User: The target is a ROK family transcriptional regulator from Glutamicibacter, and the binder is an 88-residue minibinder.

Target sequence: MSRKTDPARARNFASVLQEIFAAPGRSRKDIADAIGISVASVTSIAASLLEHRLISESAPVAAGQGRPRVPLSVDTDSNLVMGIHLGPRVTGIVLTGLDGVAKASVLVPHSGMAAATAFELVIAQAQKLVANHADGRPVVGTGVATGGIVDREQGLIVENAGAGWSQVPAQRMLEALPQPLVLDNNARAAVAVGDLGTRSLRDQGQTLQIPYLDQNVVRYFEADQQAEAVK

Starting design: GILKKLKEKLPNEEDIFYEVLMLVFLYVNRGEDAVKKYLKEQGYSDKDIKSMKEVLDLLKDAYEEMIQPGKLPKARKLIKEALKEVDS

Predicted complex (target, then binder):
Amino acid sequence: MSRKTDPARARNFASVLQEIFAAPGRSRKDIADAIGISVASVTSIAASLLEHRLISESAPVAAGQGRPRVPLSVDTDSNLVMGIHLGPRVTGIVLTGLDGVAKASVLVPHSGMAAATAFELVIAQAQKLVANHADGRPVVGTGVATGGIVDREQGLIVENAGAGWSQVPAQRMLEALPQPLVLDNNARAAVAVGDLGTRSLRDQGQTLQIPYLDQNVVRYFEADQQAEAVK
Amino acid sequence: GILKKLKEKLPNEEDIFYEVLMLVFLYVNRGEDAVKKYLKEQGYSDKDIKSMKEVLDLLKDAYEEMIQPGKLPKARKLIKEALKEVDS
Repeated sequence: MSRKTDPARARNFASVLQEIFAAPGRSRKDIADAIGISVASVTSIAASLLEHRLISESAPVAAGQGRPRVPLSVDTDSNLVMGIHLGPRVTGIVLTGLDGVAKASVLVPHSGMAAATAFELVIAQAQKLVANHADGRPVVGTGVATGGIVDREQGLIVENAGAGWSQVPAQRMLEALPQPLVLDNNARAAVAVGDLGTRSLRDQGQTLQIPYLDQNVVRYFEADQQAEAVK
Repeated sequence: GILKKLKEKLPNEEDIFYEVLMLVFLYVNRGEDAVKKYLKEQGYSDKDIKSMKEVLDLLKDAYEEMIQPGKLPKARKLIKEALKEVDS
């Protein structure tokens, strides 16, 4: 009974975290006012988010006539997210903070390879990138963008004609990468952050999306490949 | 030379670039035997495979830079130079 998700608590967790993503630097009171819940509720939720290092506090700031405000913002250093762009000839792998800013990246050239061989090399390079750059920080999710047609329910690349891949069970084949893993086509890629080191969010049935990874990983690597194509 | 063989098997300069880039990657990460196996499957002779290994040996020390986003123009230059060097 007590293990069932409390929909109001789950909604409030998501709302608080989303507000901090959208408008960093607000105090607990500002957030409570913005989303219409009690300051006590925001304080409790923020304590959990701080404990799991999803957000951080800055030095108190004078707020005119009142007590100093303690700004809350996304923690950009404690957790990493992996972004992957499965291109037709080259795959890009990036590690970012929760803010989507690249901290390390690498290319995996796989022209002419079958998907299984290419994915083995992608996994190996992703693991090397983590070993060399994570510095003890957890990688809390992976977003995979691919060209072509994706069946998100089955985790399947139905077709990526540029790579010569068809009916590839990519979610299963990439299961060694940090979980949760979201697979989508180039225009809709997103990273689910449901297990960002916090069971509270997962136990409440919430999946967080990091909006900046939705498109930015694709654009980052596609721009590089387009520059390659020019003479 | 090996450049001529690449031009016979691949339709354009772009495909040649990505093939050699992939081979450098494969050589560094999976070793000489993986490259030989791939090239035999693609129909290259033992002589052509030896020439390709010479190209890859010239490129392997630049590998880490060649696989960085934003460095592909430099990788193109290095690959062109290595192919010329082995063919000359």

How does this design sit on the target?

Reply: All structures and outcomes here are computed, not measured. Along the binder's second helix, Asp15 forms a salt bridge with target Arg89, and Tyr18 lies against target Arg89 and Val90. Binder Leu21, Met22 and Phe25 surround target Pro109, while binder Asn29 and Arg30 reach a target helix at Gln125 and Leu121.

Further along, binder Glu64 pairs with target Lys128. The binder's loop residues Ile67 and Pro69, followed by Leu72, cover the target strand from Ser105 to Leu107.

User: What happens with the replacements F17K and F25S?

Reply: They are predicted to destabilize the complex greatly. Binder Phe17 has no lasting target contact, but Phe25 rests against target Val108, Pro109, Leu121 and Gln125. Serine probably cannot cover that largely nonpolar patch, though the variant has no reliable pose and either replacement could contribute.

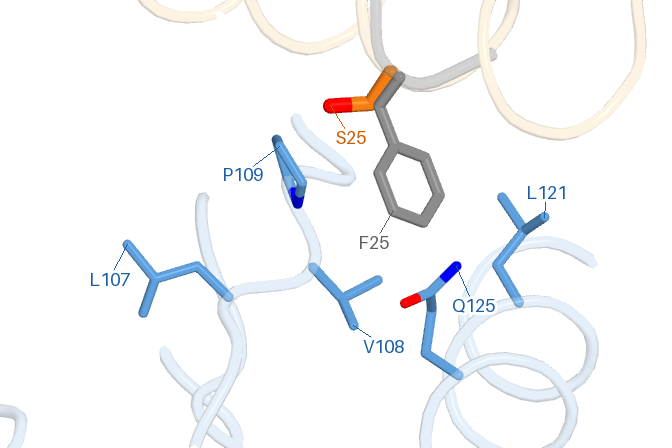
F25S overlaid on the earlier pose, with the old side chain gray, the new one orange, and target residues including Pro109 and Leu121 blue. Only one of the repeated predictions is pictured each time, with dashes for its possible hydrogen bonds; the discussion ignores those that don't recur across predictions.

User: And F25P alone?

Reply: Binding becomes far less likely, by the model, and no dependable pose emerges. Proline removes the same aromatic ring and, lacking a backbone amide hydrogen, may also distort the binder's second helix.

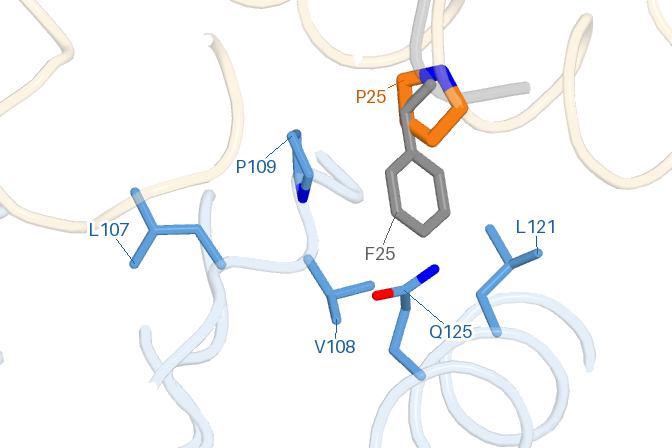
F25P with target Val108, Pro109, Leu121 and Gln125.

User: What about L3K with Y38F?

Reply: This pair is predicted to stabilize the complex, giving a new best design so far. In the binder's third helix, Tyr38 only grazes target Ser111, whereas Phe38 settles against target Gly112, perhaps helped by losing the hydroxyl. Binder position 3, in the first helix, has no lasting contact either way. Both carry forward, and neither can be credited alone.

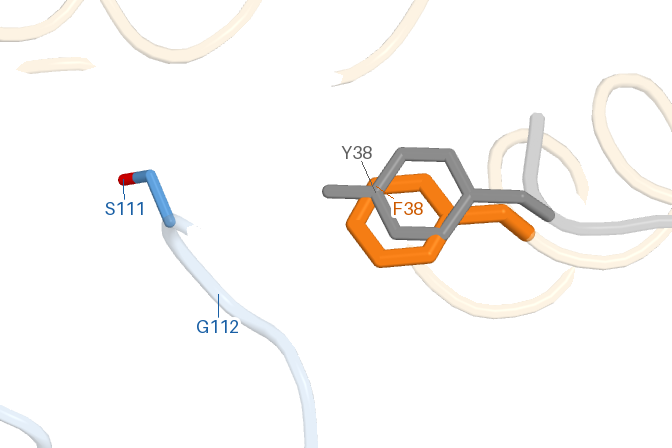
Y38F with target Ser111 and Gly112.

User: How does M22Y fare on that design?

Reply: The model makes this variant much less likely to bind. Binder Met22 fits against target Pro109, His110 and Met113. A rigid, bulky tyrosine may not fit where flexible methionine does, though there is no trustworthy pose to confirm that.

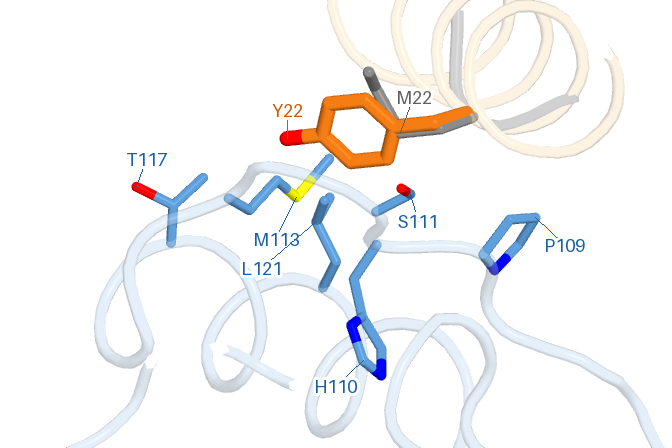
M22Y overlaid on the earlier pose, with target Pro109, His110 and Met113.

User: What do L21F and I67F do together?

Reply: They make binding more likely, by the model, and both join the best design so far. Binder Phe21 keeps leucine's contact with target Pro109. Binder Phe67 retains the backbone hydrogen bond to target Leu107, while its packing moves from target Val106 to Leu107 and Pro109. Binder Gln68 also gains hydrogen bonds to target Ser105.

Aromatic rings often pack well against proline, which may help offset the contacts lost from binder Glu14, Arg30 and Phe38 to target Arg89, Leu121 and Gly112, respectively.

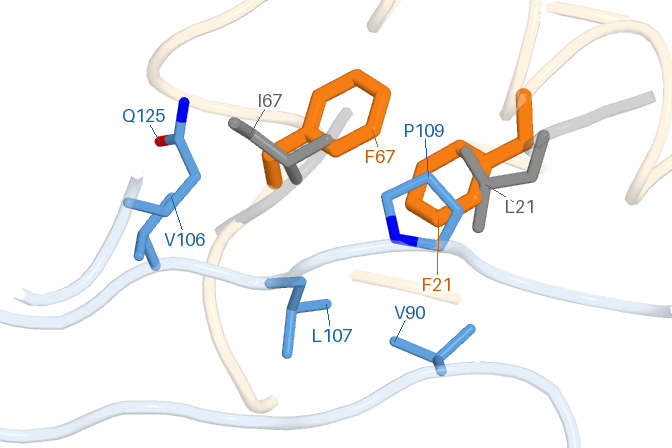
I67F and L21F with target Val90, Val106, Leu107 and Pro109.

User: What about E14L and Y18F?

Reply: A large destabilization is predicted. Binder Glu14 only brushes target Arg89, while Leu14 reaches target Ala229. Binder Phe18 keeps tyrosine's contacts with target Arg89 and Val90. Elsewhere, binder Arg76 gains a hydrogen bond to target Glu228's backbone, and binder Phe67 loses its packing against target Leu107. These mixed changes do not clearly explain so large a drop.

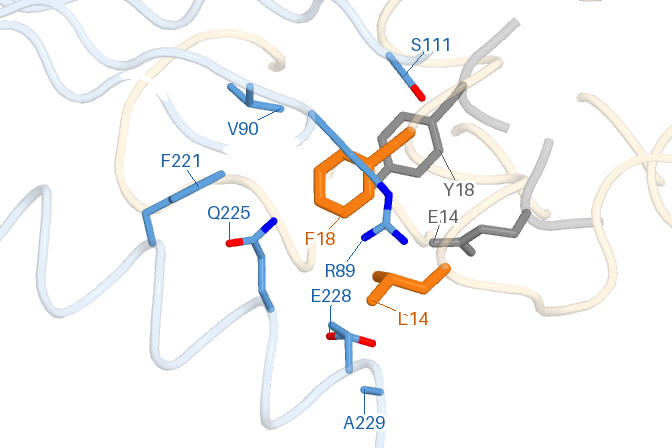
Y18F and E14L with target Arg89, Val90 and Ala229.

User: And Q68E?

Reply: This variant is less likely to bind, by the model. In the binder's loop, Gln68 hydrogen-bonds to both the backbone and side chain of target Ser105, whereas Glu68 hardly meets the strand. Binder Phe67 also stops packing against target Leu107. Glutamate lacks the amide's hydrogen-bond donor, which plausibly matters here.

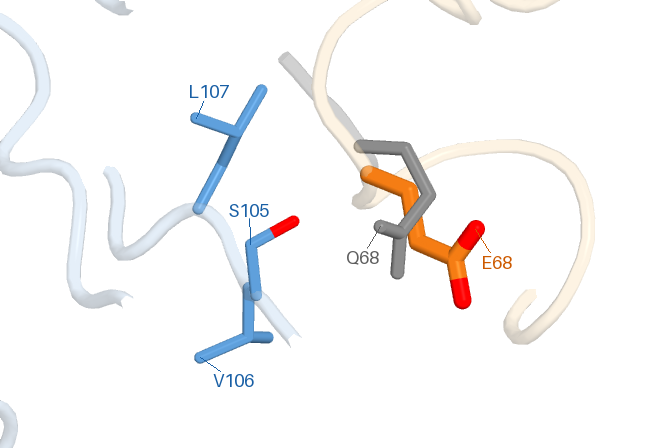
Q68E with target Ser105, Val106 and Leu107.

User: What does P73Y do?

Reply: It is predicted to destabilize the complex. Pro73, in the binder's fifth helix, has no regular target contact, while Tyr73 adds a hydrogen bond from its backbone to target Glu228. That gain does not explain the outcome. Proline's rigidity may help set the neighboring loop's shape.

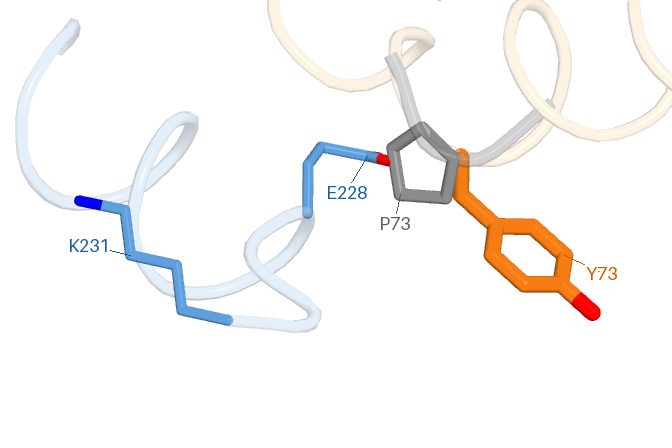
P73Y with target Glu228 and Lys231.

User: How about F25W with N29Y?

Reply: Predicted binding becomes far less likely, and the variant cannot be placed reliably. Binder Phe25 had covered target Val108, Pro109 and Gln125, while binder Asn29 hydrogen-bonded to target Gln125 and Lys128. Enlarging both, one helical turn apart, may crowd the site and disrupt those bonds.

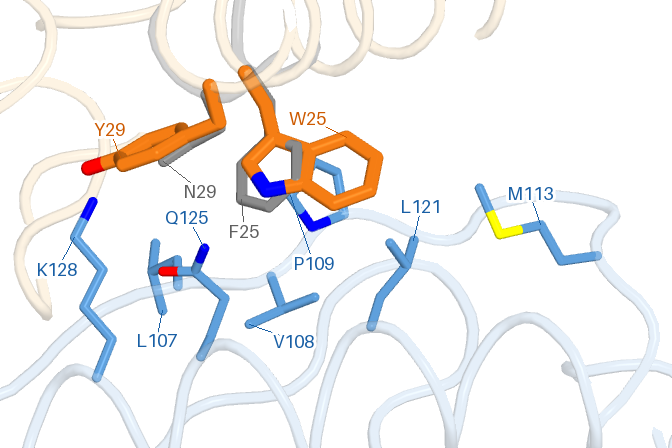
F25W and N29Y overlaid on the earlier pose, with target Pro109, Gln125 and Lys128.

User: What happens with Y18R and G70N?

Reply: The modelled complex is less stable. Binder Arg18 still touches target Arg89, bringing positive charges together, but loses tyrosine's contact with target Val90. In the binder's loop, Asn70 loses glycine's backbone hydrogen bond to target Asp224. The pose shifts, with binder Asp15 losing its salt bridge to target Arg89 and binder Glu64 gaining one to target Lys128. Repulsion and altered loop geometry could both contribute.

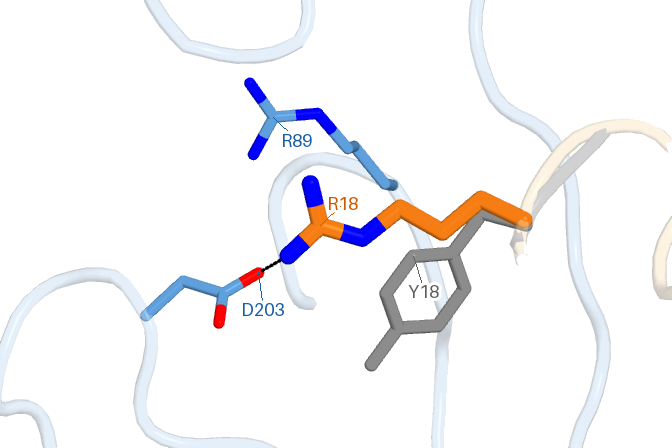
Y18R with target Arg89 and Asp203, the old binder overlaid on the new pose.

User: And R30I with F67Y?

Reply: These are predicted to destabilize the complex severely, leaving no credible pose. Binder Arg30 only skims target Leu121, whereas binder Phe67 lies against target Leu107 and Pro109. A hydroxyl could be costly in that nonpolar setting, but the variant does not separate the two replacements.

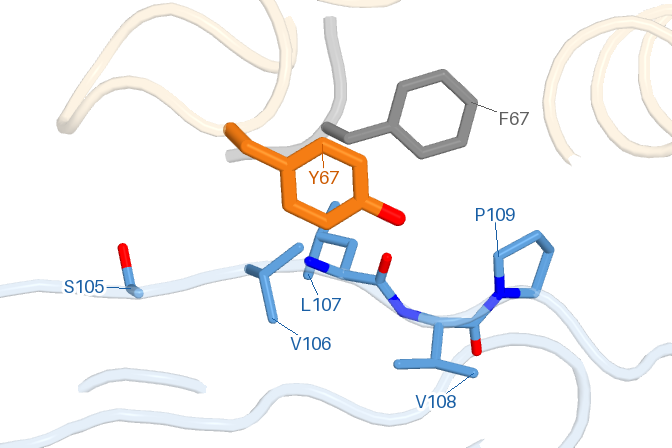
F67Y overlaid on the earlier pose, with target Leu107 and Pro109.

User: What about F67E and Q68H?

Reply: By the model, binding is much less likely. Binder Glu67 keeps the backbone bond to target Leu107 but trades the ring's packing for contact with target Val106. Binder His68 loses the hydrogen bonds to target Ser105. New contacts from binder Phe21 to target Leu107 and binder Leu26 to target Met113 apparently cannot compensate.

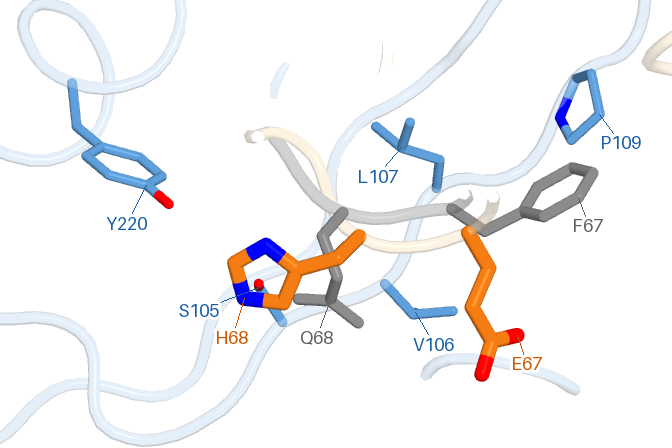
F67E and Q68H with target Ser105, Val106, Leu107 and Pro109.

User: What does K4E do?

Reply: Predicted stability is essentially unchanged. Neither side chain at this position in the binder's first helix keeps contact with the target, which may be why reversing the charge matters little. The best design so far retains Lys4.

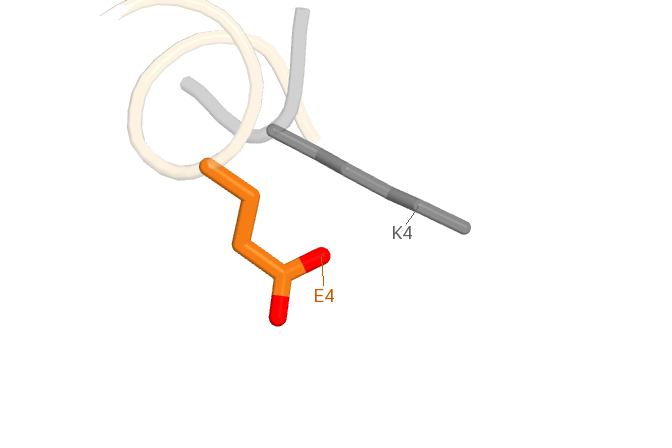
K4E, with no target residue near enough to draw.

User: How do F21L and R30V fare?

Reply: They are expected to destabilize the complex strongly. Binder Leu21 still meets target Pro109, and binder Val30, like arginine, scarcely reaches target Leu121. However, binder Phe67 loses its packing against target Leu107. The ring of binder Phe21 may support the loop's fit, although R30V could share responsibility.

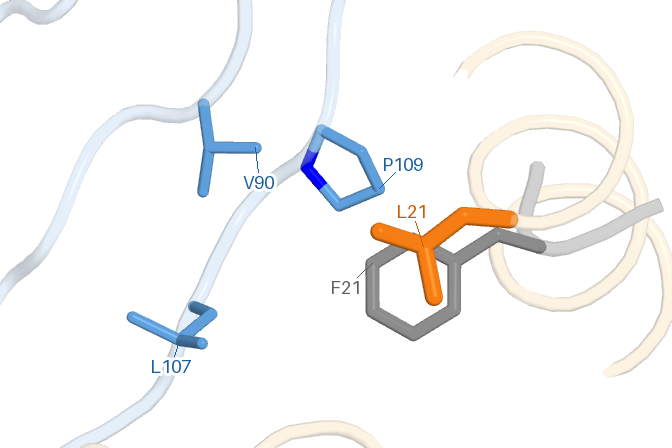
F21L with target Val90, Leu107 and Pro109.

User: And K71E?

Reply: This replacement is predicted to stabilize the complex and joins the best design so far. Both lysine and glutamate at this binder loop position make only glancing contact with target Asp224. The contacts do not explain the gain, and charge alone would argue against putting glutamate near aspartate.

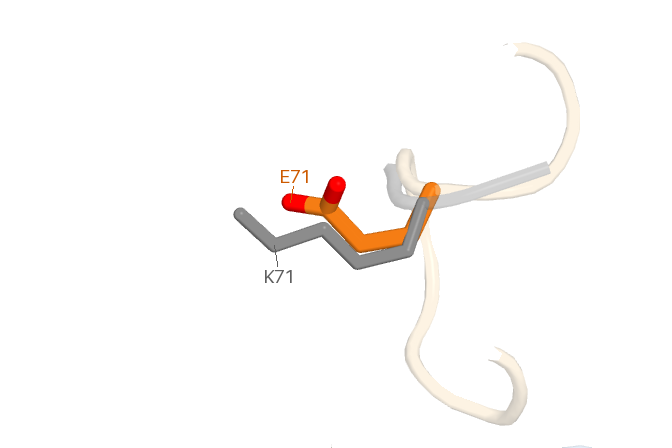
K71E, with no target residue within drawing range.

User: What about F21V alone?

Reply: The variant is far less likely to bind, by the model. Binder Phe21 now spans target Val90 and Pro109, but valine reaches only Pro109. Although binder Arg30 regains target Leu121, binder Phe67 and Gln68 lose their hydrogen bonds to target Leu107 and Ser105. This suggests that the large ring helps hold the binder's helix and loop against the target together.

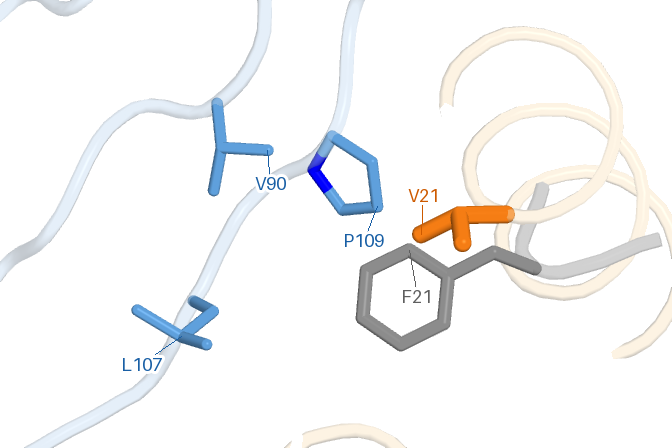
F21V with target Val90, Leu107 and Pro109.

User: What happens with Y18E and F67L?

Reply: The prediction is a much less stable complex. Binder Glu18 forms salt bridges with target Arg89 and Arg202 but gives up target Val90. Binder Leu67 keeps the backbone bond and target Pro109, yet packs against target Val106 instead of Leu107. The pose shifts, and binder Gln68 loses its bonds to target Ser105. The new salt bridges, including binder Glu64 to target Lys128, seem insufficient to offset these losses.

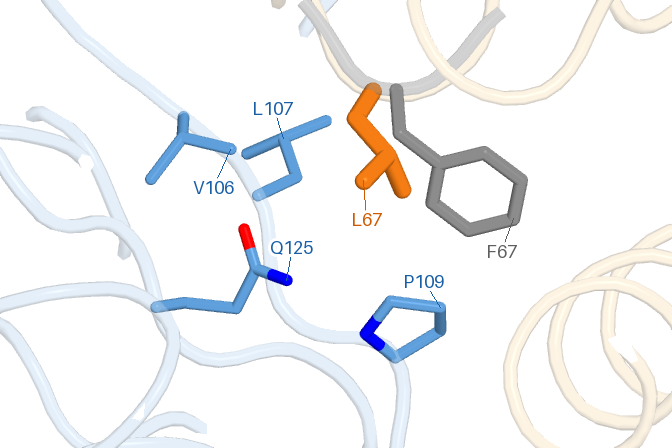
F67L with target Val106, Leu107 and Pro109, the old binder overlaid on the new pose.

User: And F25Q with L72R?

Reply: Together they sharply lower the modelled likelihood of binding. Binder Gln25 touches target Pro109 and hydrogen-bonds to its backbone, but loses target Val108, Leu121 and Gln125. In the binder's fifth helix, Leu72 nestles against target Leu107, Asp224 and Glu228, whereas Arg72 merely brushes target Val90 and Leu107. Lost nonpolar packing at either position could be responsible.

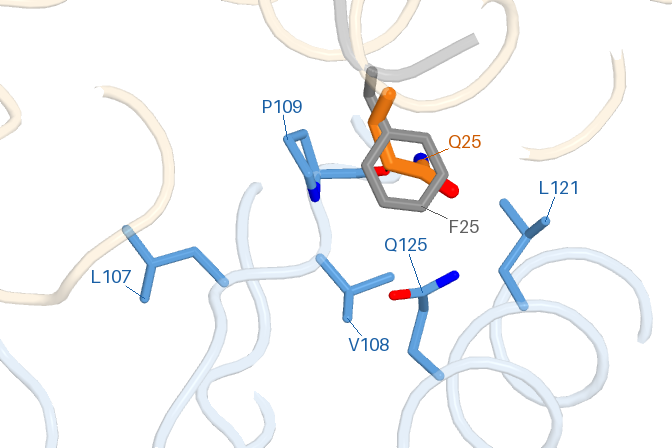
F25Q with target Val108, Pro109, Leu121 and Gln125.

User: Which design comes out best overall?

Reply: The one carrying L3K, L21F, Y38F, I67F and K71E. By the model, it is far more likely to bind than the starting design, and its interface is predicted with confidence.

Final design: GIKKKLKEKLPNEEDIFYEVFMLVFLYVNRGEDAVKKFLKEQGYSDKDIKSMKEVLDLLKDAYEEMFQPGELPKARKLIKEALKEVDS

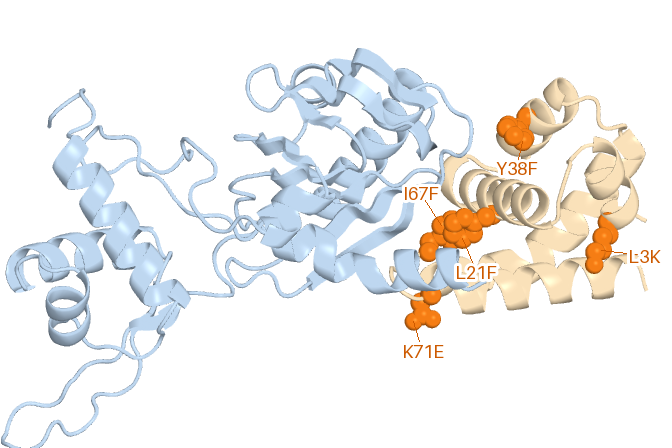
The final complex, with the target pale blue, the binder pale orange, and side chains that differ from the start as orange spheres.

User: What does this target want from a binder?

Reply: The predictions favor a nonpolar cluster around target Pro109, with phenylalanine at binder positions 21, 25 and 67 and flexible methionine at 22. Flanking it, binder Asp15 pairs with target Arg89, binder Tyr18 covers target Arg89 and Val90, and binder Asn29 hydrogen-bonds to target Gln125 and Lys128.

They also favor a loop fitted to the target strand, with binder Phe67 bonding through its backbone to target Leu107 and binder Gln68 offering an amide to target Ser105. Binder Pro69, Gly70, Leu72 and Arg76 extend the interface to the target's helical residues from Tyr220 to Glu228. Binder Glu71 and Pro73 are preferred despite little direct contact.

The predictions argue against shrinking binder Phe21, putting tyrosine at 22, proline at 25 or glutamate at 68. Other replacements at binder positions 18, 25 and 67 also fare poorly, though that evidence comes from pairs. Above all, they favor keeping the fitted nonpolar packing and the loop's hydrogen bonds over trading them for new polar contacts.